The target is peroxiredoxin from Methylacidiphilum.

Target sequence: MIKILTFILTVSRQSSRYQQFLEKLFFYHNQGYQIYIFCLDEGVKEIESLATLAEGVHVLGCAYANQARSLPVIEKATYGGLGLLADLIFGSDLIMAF

Starting binder sequence: SEEEWHEVLKEFVKFLIASSDGAVYTKEEAVNKMIEALKAYQEENGIDSKEINSRIEYLEERLKKQ

Predicted complex (target, then binder):
């Protein structure tokens, strides 16, 4: 039975919370969780690097935050807002925010 | 309205981070926080938006079906 963990990420690698996020990400990924990362605010800066991190790690982003920062749209990522995040949460076993 | 949704999203995540120091949420707990954020946004700004009310009703109904 595959468990699904969704991270909500608000910070970039410039924040000490990003390292805490990565530690939890790798911990649960190593336990066999499918990982989804919904990025907003400064977290959208990390979409490109996270999108190619590992098998079973899926990246999504806040379209508004991405556009406000003039960041490119990454082909492997899914973009949306509150509705997309709500759907993701309903599909998840666990949720963590950073 | 797009700015409105963005502000609610920020409030929702703020509720999650502020109420948990490394806590892990179930989907029910996270959705209830999202409903709380939608209601708080309307109350704080003195608005009665059909779009926000519809979102709250949708989330509440979907939780009942869990």
């Amino acid at each position: 039975m595959i468990k699904i963990l969704t991270f909500i990420l608000t910070v970039s690698r410039q924040s000490s919370r990003y390292q805490q996020f990565l530690e939890k990400l790798f911990f649960y990924h190593n336990q066999g969780y499918q990982i989804y990362i919904f990025c907003l605010d400064e977290g959208v800066k990390e979409i490109e690097s996270l999108a190619t991190l590992a098998e079973g790690v899926h990246v999504l982003g806040c379209a508004y935050a991405n556009q406000a920062r003039s960041l490119p749209v990454i082909e492997k990522a899914t973009y949306g807002g509150l509705g997309l995040l709500a759907d993701l949460i309903f599909g998840s076993d666990l949720i963590m925010a950073f | 309205s797009e700015e409105e949704w963005h502000e609610v999203l920020k409030e929702f995540v703020k509720f999650l981070i502020a109420s948990s120091d490394g806590a892990v949420y179930t989907k029910e707990e996270a959705v209830n926080k999202m409903i709380e954020a939608l209601k708080a946004y309307q109350e704080e700004n003195g608005i009665d938006s059909k779009e926000i009310n519809s979102r709250i009703e949708y989330l509440e109904e979907r939780l009942k079906k869990q």

Every structure and binding outcome described here is a computational prediction, not a measurement.

## Step 1: positions 17 and 27

The binder substitutions p.Ile17Val/p.Lys27Glu rank far lower than the starting design, which remains the incumbent. In helix 1, the shorter Val17 keeps target Ala97 but no longer reaches Phe98. In helix 2, Glu27 still lies against target Ile89 and Phe90 but lacks the lysine's hydrogen bond to the Ser92 backbone. Either loss could contribute.

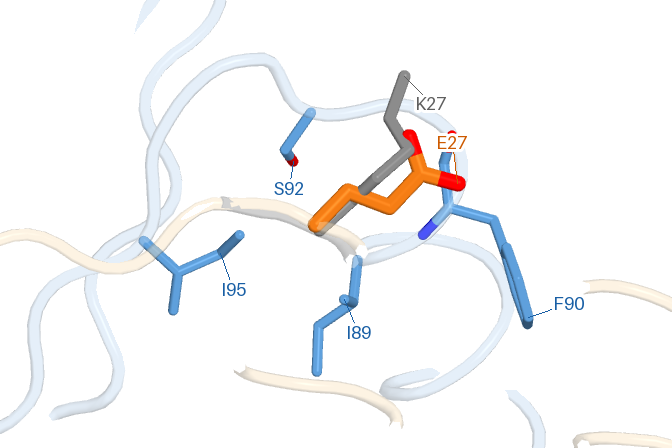
The p.Lys27Glu site with target Ile89, Phe90, Ser92 and Ile95; close-ups show the old side chain in gray, the new in orange and target residues in blue. Dashes in these pictures mark polar contacts in a single prediction; the text goes by what most predictions agree on, which may be fewer bonds.

## Step 2: position 11

The substitution p.Glu11Leu ranks higher and is carried forward. Neither side chain at this helix 1 position makes steady contact with the target. Nearby, binder Val8 gains target Leu82, while binder Phe12 and Val13 lose target Ile8 and Thr10, respectively. The benefit is presumably indirect, perhaps through how the helix settles.

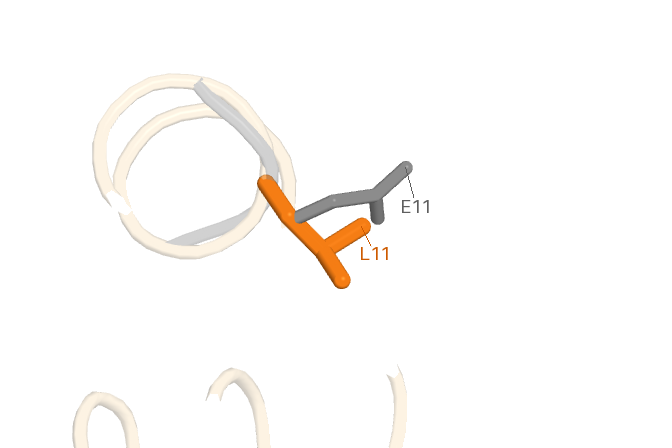
The p.Glu11Leu site, with no target residue close enough to be drawn.

## Step 3: position 17

The change p.Ile17Met is predicted to be neutral, and the incumbent stands. Methionine covers target Ala97 and Phe98 as isoleucine does, suggesting that either hydrophobic shape suits this patch.

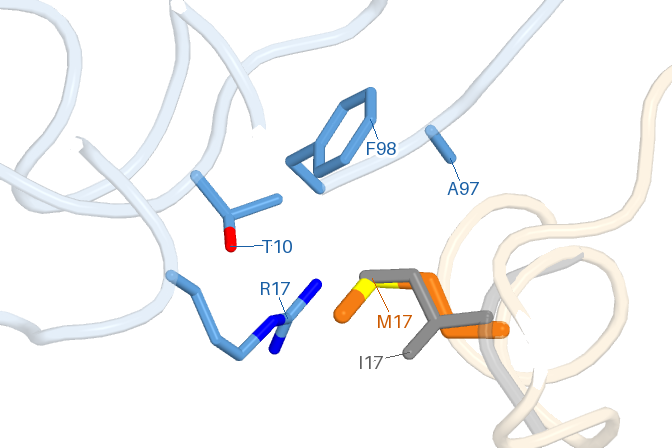
The p.Ile17Met site with target Thr10, Arg17, Ala97 and Phe98.

## Step 4: position 34

With p.Met34Gln, the design ranks worse and is set aside. Met34 in binder helix 2 rests against target Leu82 and Ala86, whereas glutamine retains only Leu82. The side chains are similar in length, so the likely cost is a polar amide on a nonpolar surface.

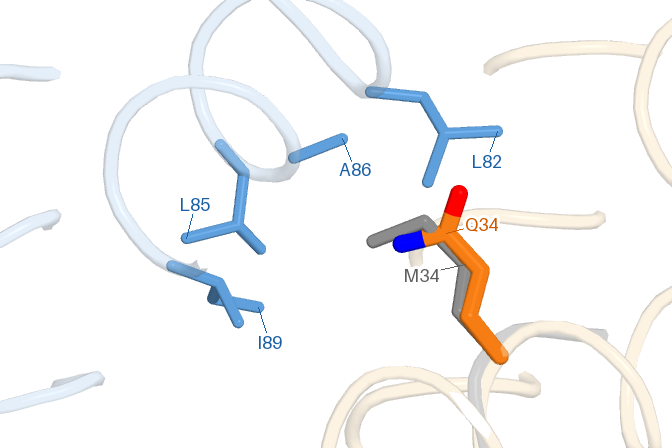
The p.Met34Gln site with target Leu82, Leu85, Ala86 and Ile89.

## Step 5: positions 27 and 63

The pair p.Lys27Pro/p.Leu63Phe is computed to be strongly unfavorable and is dropped. In the incumbent, Lys27 touches target Ile89 and Phe90 and now donates its hydrogen bond to the Phe90 backbone. Proline cannot make this bond, and it contacts target Ile89, Asp93 and Ile95. Phe63 in helix 3 meets target Phe90 as leucine did. The loss of lysine is a plausible cause, but it is not isolated.

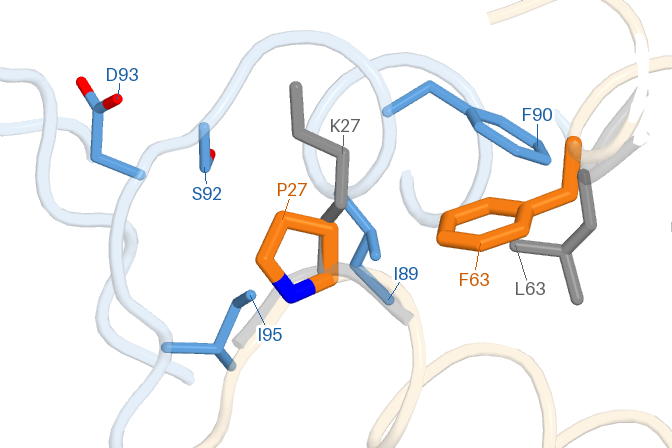
The p.Lys27Pro/p.Leu63Phe sites with target Ile89, Phe90, Ser92, Asp93 and Ile95.

## Step 6: positions 27 and 31

The design carrying p.Lys27Phe/p.Val31Lys ranks far below the incumbent and is discarded. Both original helix 2 residues contact target Phe90, but the variant cannot be placed on the target with confidence, so its contacts are unknown. Removing a hydrogen-bond donor and putting a charge beside an aromatic ring might each be costly.

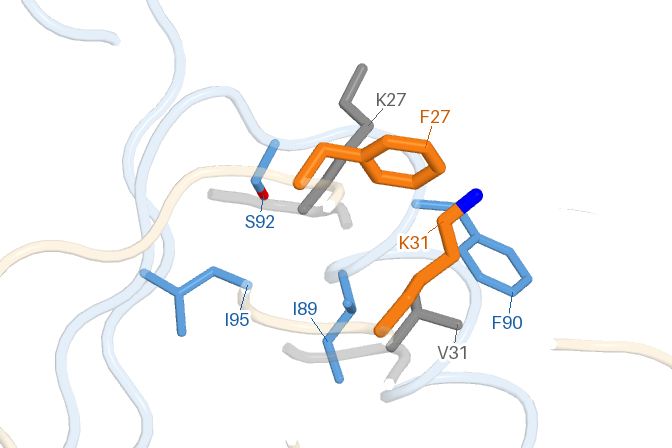
The p.Lys27Phe/p.Val31Lys sites with target Ile89, Phe90, Ser92 and Ile95.

## Step 7: positions 21 and 55

The combination p.Asp21Ala/p.Arg55Phe is predicted to be beneficial and becomes the incumbent. In helix 3, Arg55 only grazes target Leu82 and Gly83, while phenylalanine settles against Leu82. Loop residue 21 stays marginal, brushing target Gln20 before and Arg17 and Ala97 after, but neighboring binder Gly22 gains a backbone hydrogen bond with Ala97. Both the hydrophobic contact and the backbone pairing could help, and their effects cannot be separated.

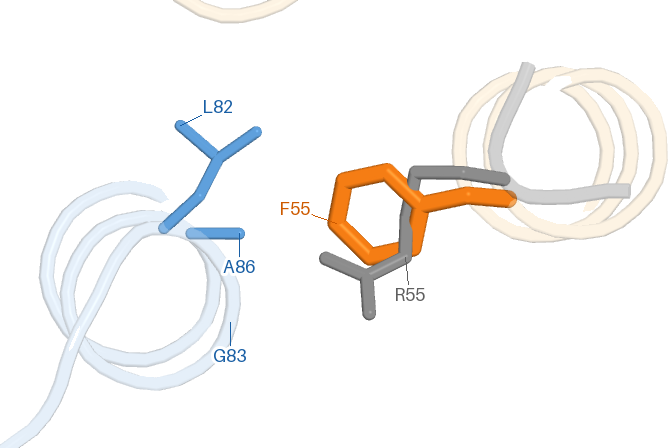
The p.Arg55Phe site with target Leu82, Gly83 and Ala86.

## Step 8: position 16

The single change p.Leu16Asn ranks far worse and is not retained. Leu16 in helix 1 contacts target Ala97, but the polar asparagine finds no steady partner. Contacts also shift along the helix, with binder Leu9 losing target Phe38 and Cys62. The leucine may therefore help seat the whole helix.

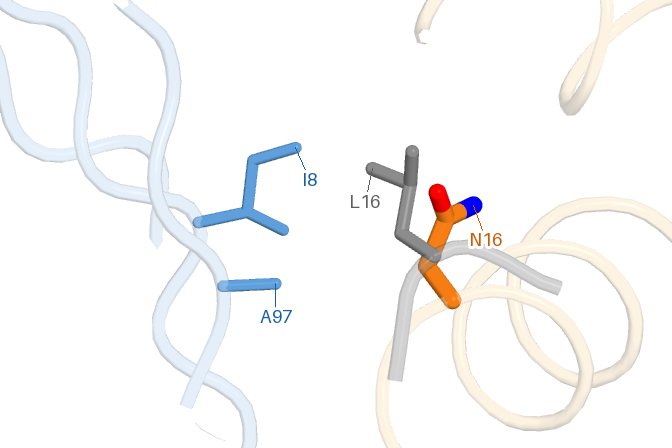
The p.Leu16Asn site with target Ile8 and Ala97.

## Step 9: positions 9 and 59

Together, p.Leu9Phe/p.Leu59Ile are predicted to be strongly deleterious, leaving the incumbent in place. Leu9 in helix 1 sits among target Phe38, Leu40, Cys62 and Leu82; phenylalanine keeps these and adds Gly81 and Leu85. Ile59 in helix 3 preserves the contact with target Phe90. The rigid ring may crowd its pocket, or the β-branched isoleucine may suit its helix less well. A wider set of contacts does not ensure a better rank.

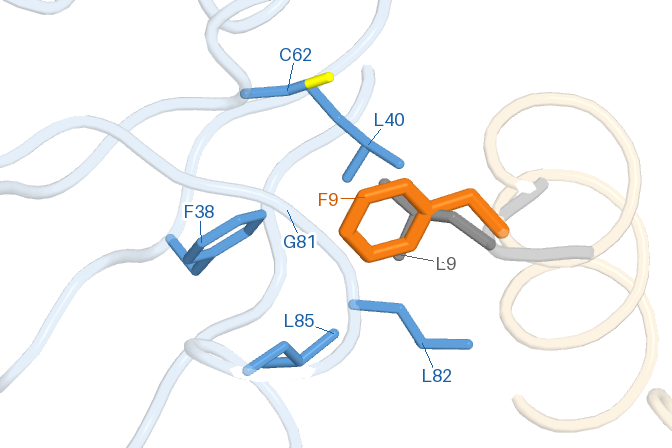
The p.Leu9Phe site with target Phe38, Leu40, Cys62, Gly81, Leu82 and Leu85.

## Step 10: positions 3 and 55

The variant p.Glu3Asn/p.Phe55Leu ranks lower and is not adopted. Glu3, near the start of helix 1, lies against target Tyr64, and Phe55 against target Leu82. Both smaller replacements only skim those partners. Reduced packing is a reasonable explanation, although either site could be responsible.

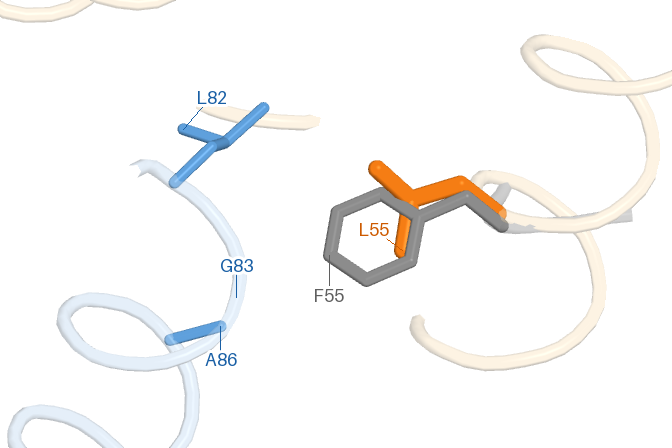
The p.Phe55Leu site with target Leu82, Gly83 and Ala86.

## Step 11: positions 10 and 59

A large drop in rank follows p.Lys10His/p.Leu59Phe, so neither is kept. Lys10 in helix 1 scarcely reaches target Asp41, whereas histidine contacts it and forms a hydrogen bond. Phe59 adds target Ala86 to the existing Phe90 contact. Meanwhile, binder Val8 loses target Leu82, and binder Leu9 loses target Phe38 and Cys62. The local gains may come at the cost of displacing helix 1.

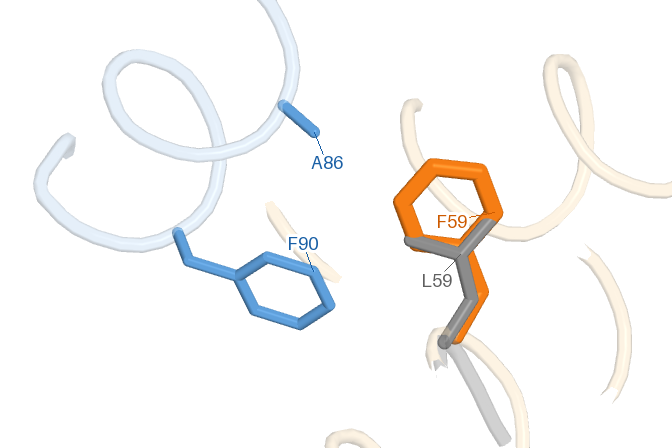
The p.Leu59Phe site with target Ala86 and Phe90.

## Step 12: position 24

The substitution p.Val24Ile ranks level with the incumbent, which is retained. In the loop after helix 1, both side chains lie against target strand residues Leu94 and Met96. The extra methylene appears to fit without adding anything useful.

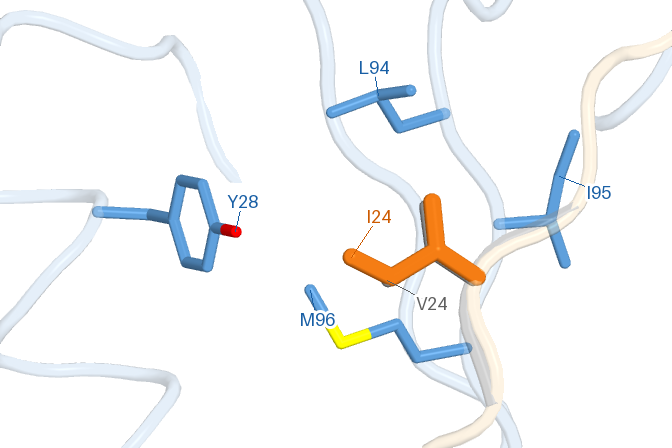
The p.Val24Ile site with target Tyr28, Leu94, Ile95 and Met96.

## Step 13: positions 3 and 9

The pair p.Glu3Asp/p.Leu9Met is computed to be neutral and is not taken forward. Asp3 replaces packing against target Tyr64 with a hydrogen bond. Met9 keeps all of leucine's partners and adds target Gly81. Flexible methionine may fit this pocket more easily than phenylalanine, though both are tested only alongside another substitution.

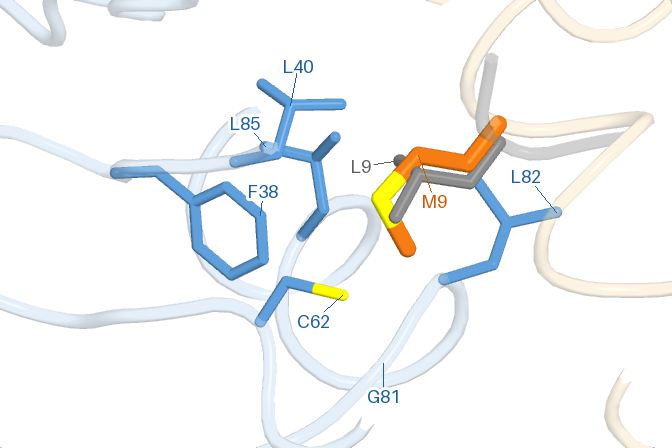
The p.Leu9Met site with target Phe38, Leu40, Cys62, Gly81, Leu82 and Leu85.

## Step 14: position 6

With p.His6Tyr, the rank is essentially unchanged, and histidine stays. His6 in helix 1 touches target Tyr64. Tyrosine also reaches target Cys62 and Ala65 and hydrogen-bonds to Asp41. The contacts do not explain why this brings no gain.

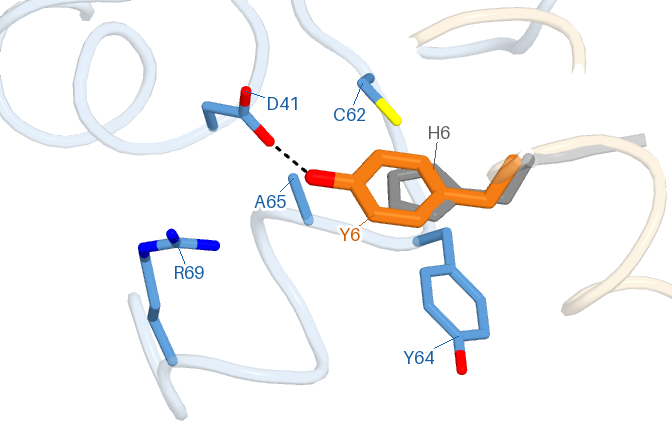
The p.His6Tyr site with target Asp41, Cys62, Tyr64, Ala65 and Arg69.

## Step 15: position 13

The substitution p.Val13Leu is computed to be highly unfavorable and is rejected. Val13 in helix 1 contacts target Ile8 and Leu40, and leucine adds Thr10. On either side, however, binder Leu9 loses target Phe38 and Cys62, and binder Ile17 loses target Phe98. This suggests a tight site where a longer side chain pushes the helix out of position.

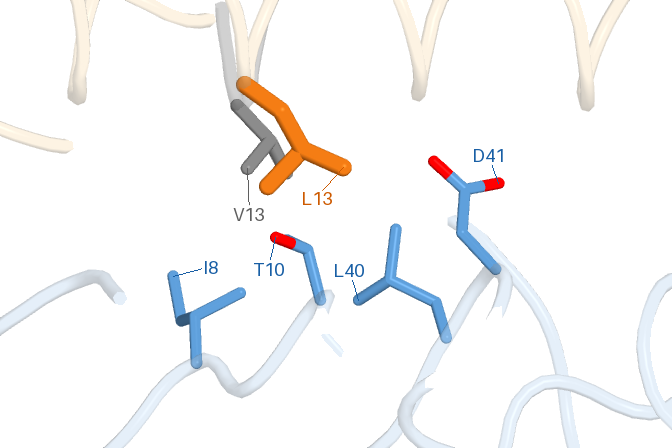
The p.Val13Leu site with target Ile8, Thr10, Leu40 and Asp41.

## Step 16: position 28

The charge reversal p.Glu28Lys ranks about the same and does not displace the incumbent. Neither residue at this helix 2 position steadily touches the target, which probably explains the tolerance.

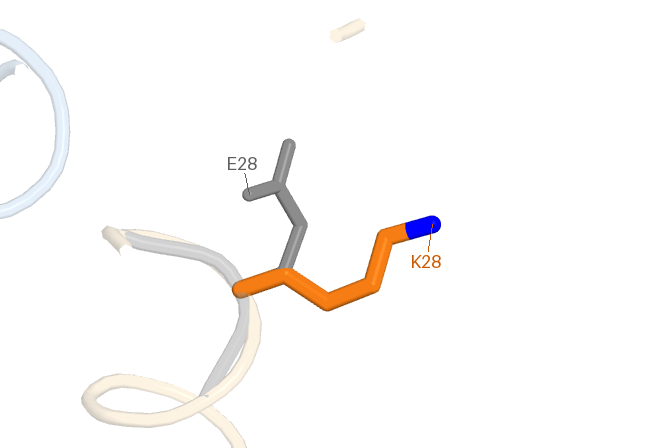
The p.Glu28Lys site, with no target residue near enough to be drawn.

## Step 17: position 10

The prediction for p.Lys10Arg is neutral, and lysine is kept. Arginine turns a glancing contact with target Asp41 into packing and a salt bridge. If this ion pair is exposed to water, it may offer little net benefit.

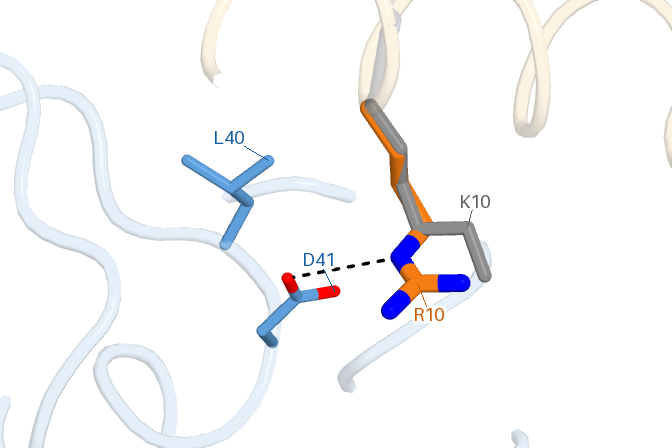
The p.Lys10Arg site with target Leu40 and Asp41.

## Step 18: position 3

The design with p.Glu3Lys ranks alongside the incumbent without replacing it. Lysine rests against target Tyr64 as glutamate does, so charge seems unimportant here. This tolerance, also seen with aspartate, points toward p.Phe55Leu as the cost in step 10, without proving it.

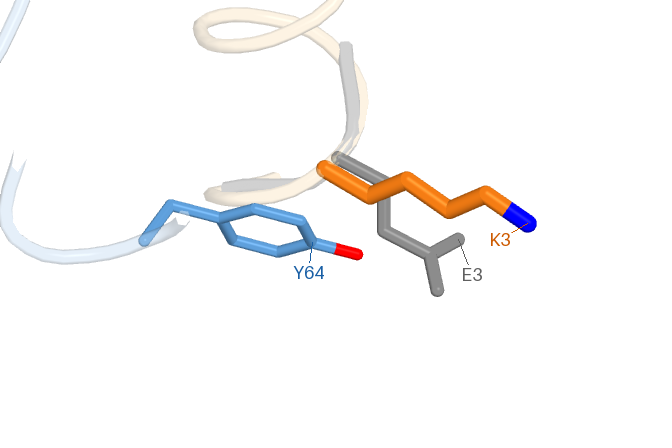
The p.Glu3Lys site with target Tyr64.

## Step 19: position 25

The loop substitution p.Tyr25Gly is predicted to be deleterious and is not kept. Glycine preserves the backbone hydrogen bond with target Ile95, but the one between binder Gly22 and target Ala97 disappears. Added flexibility probably loosens the loop's pairing with the target strand.

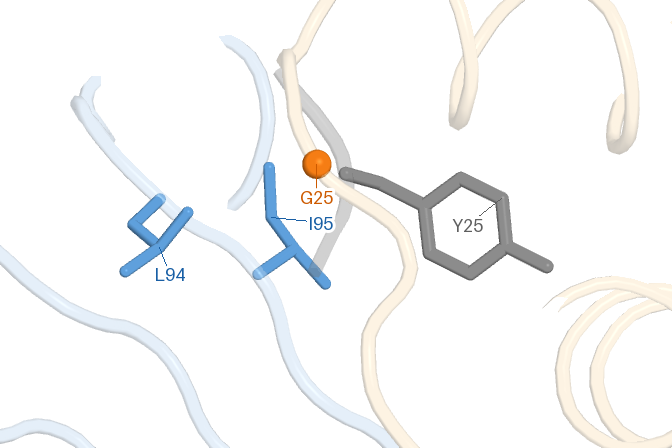
The p.Tyr25Gly site with target Leu94 and Ile95.

## The final design

The best design is the incumbent from step 7, carrying p.Glu11Leu/p.Asp21Ala/p.Arg55Phe. It ranks far higher than the start, and its interface is predicted with confidence.

Final binder sequence: SEEEWHEVLKLFVKFLIASSAGAVYTKEEAVNKMIEALKAYQEENGIDSKEINSFIEYLEERLKKQ

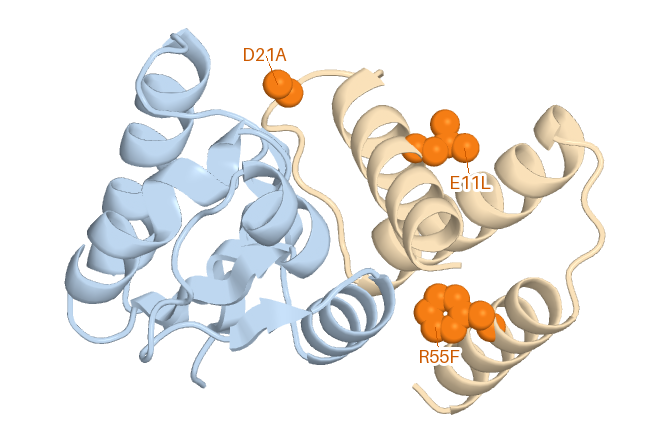
The final complex, with the target in pale blue, the binder in pale orange and side chains that differ from the start as orange spheres.

## What the predictions favor

The predictions favor a closely fitted hydrophobic face on binder helix 1. Position 9 suits leucine, or apparently methionine, among target Phe38, Leu40, Cys62 and Leu82. Position 13 favors compact valine against target Ile8 and Leu40. Leu16 covers target Ala97, and isoleucine or methionine at position 17 extends to Phe98. Binder Phe12 adds contact with target Leu85 and Ile89, though it is never varied. Away from the contact surface, leucine is preferred to glutamate at position 11.

In the loop, the favored design pairs the backbones of Gly22 and Tyr25 with target Ala97 and Ile95, and valine or isoleucine serves at position 24. Helices 2 and 3 bring Met34 and Phe55 to target Leu82, and surround target Phe90 with Lys27, Val31, Leu59, Leu63 and Arg62, which also forms a salt bridge with target Asp87. Lys27 and Leu59 are prudent to keep: every variant replacing either ranks far lower, although always with a second substitution.

The predictions disfavor polar replacements at binder positions 16 and 34, extra bulk at 13 and glycine at 25, with weaker evidence against phenylalanine at 9 and 59. Charge reversals at 3 and 28 are tolerated, while new polar bonds to target Asp41 or Tyr64 bring no predicted gain.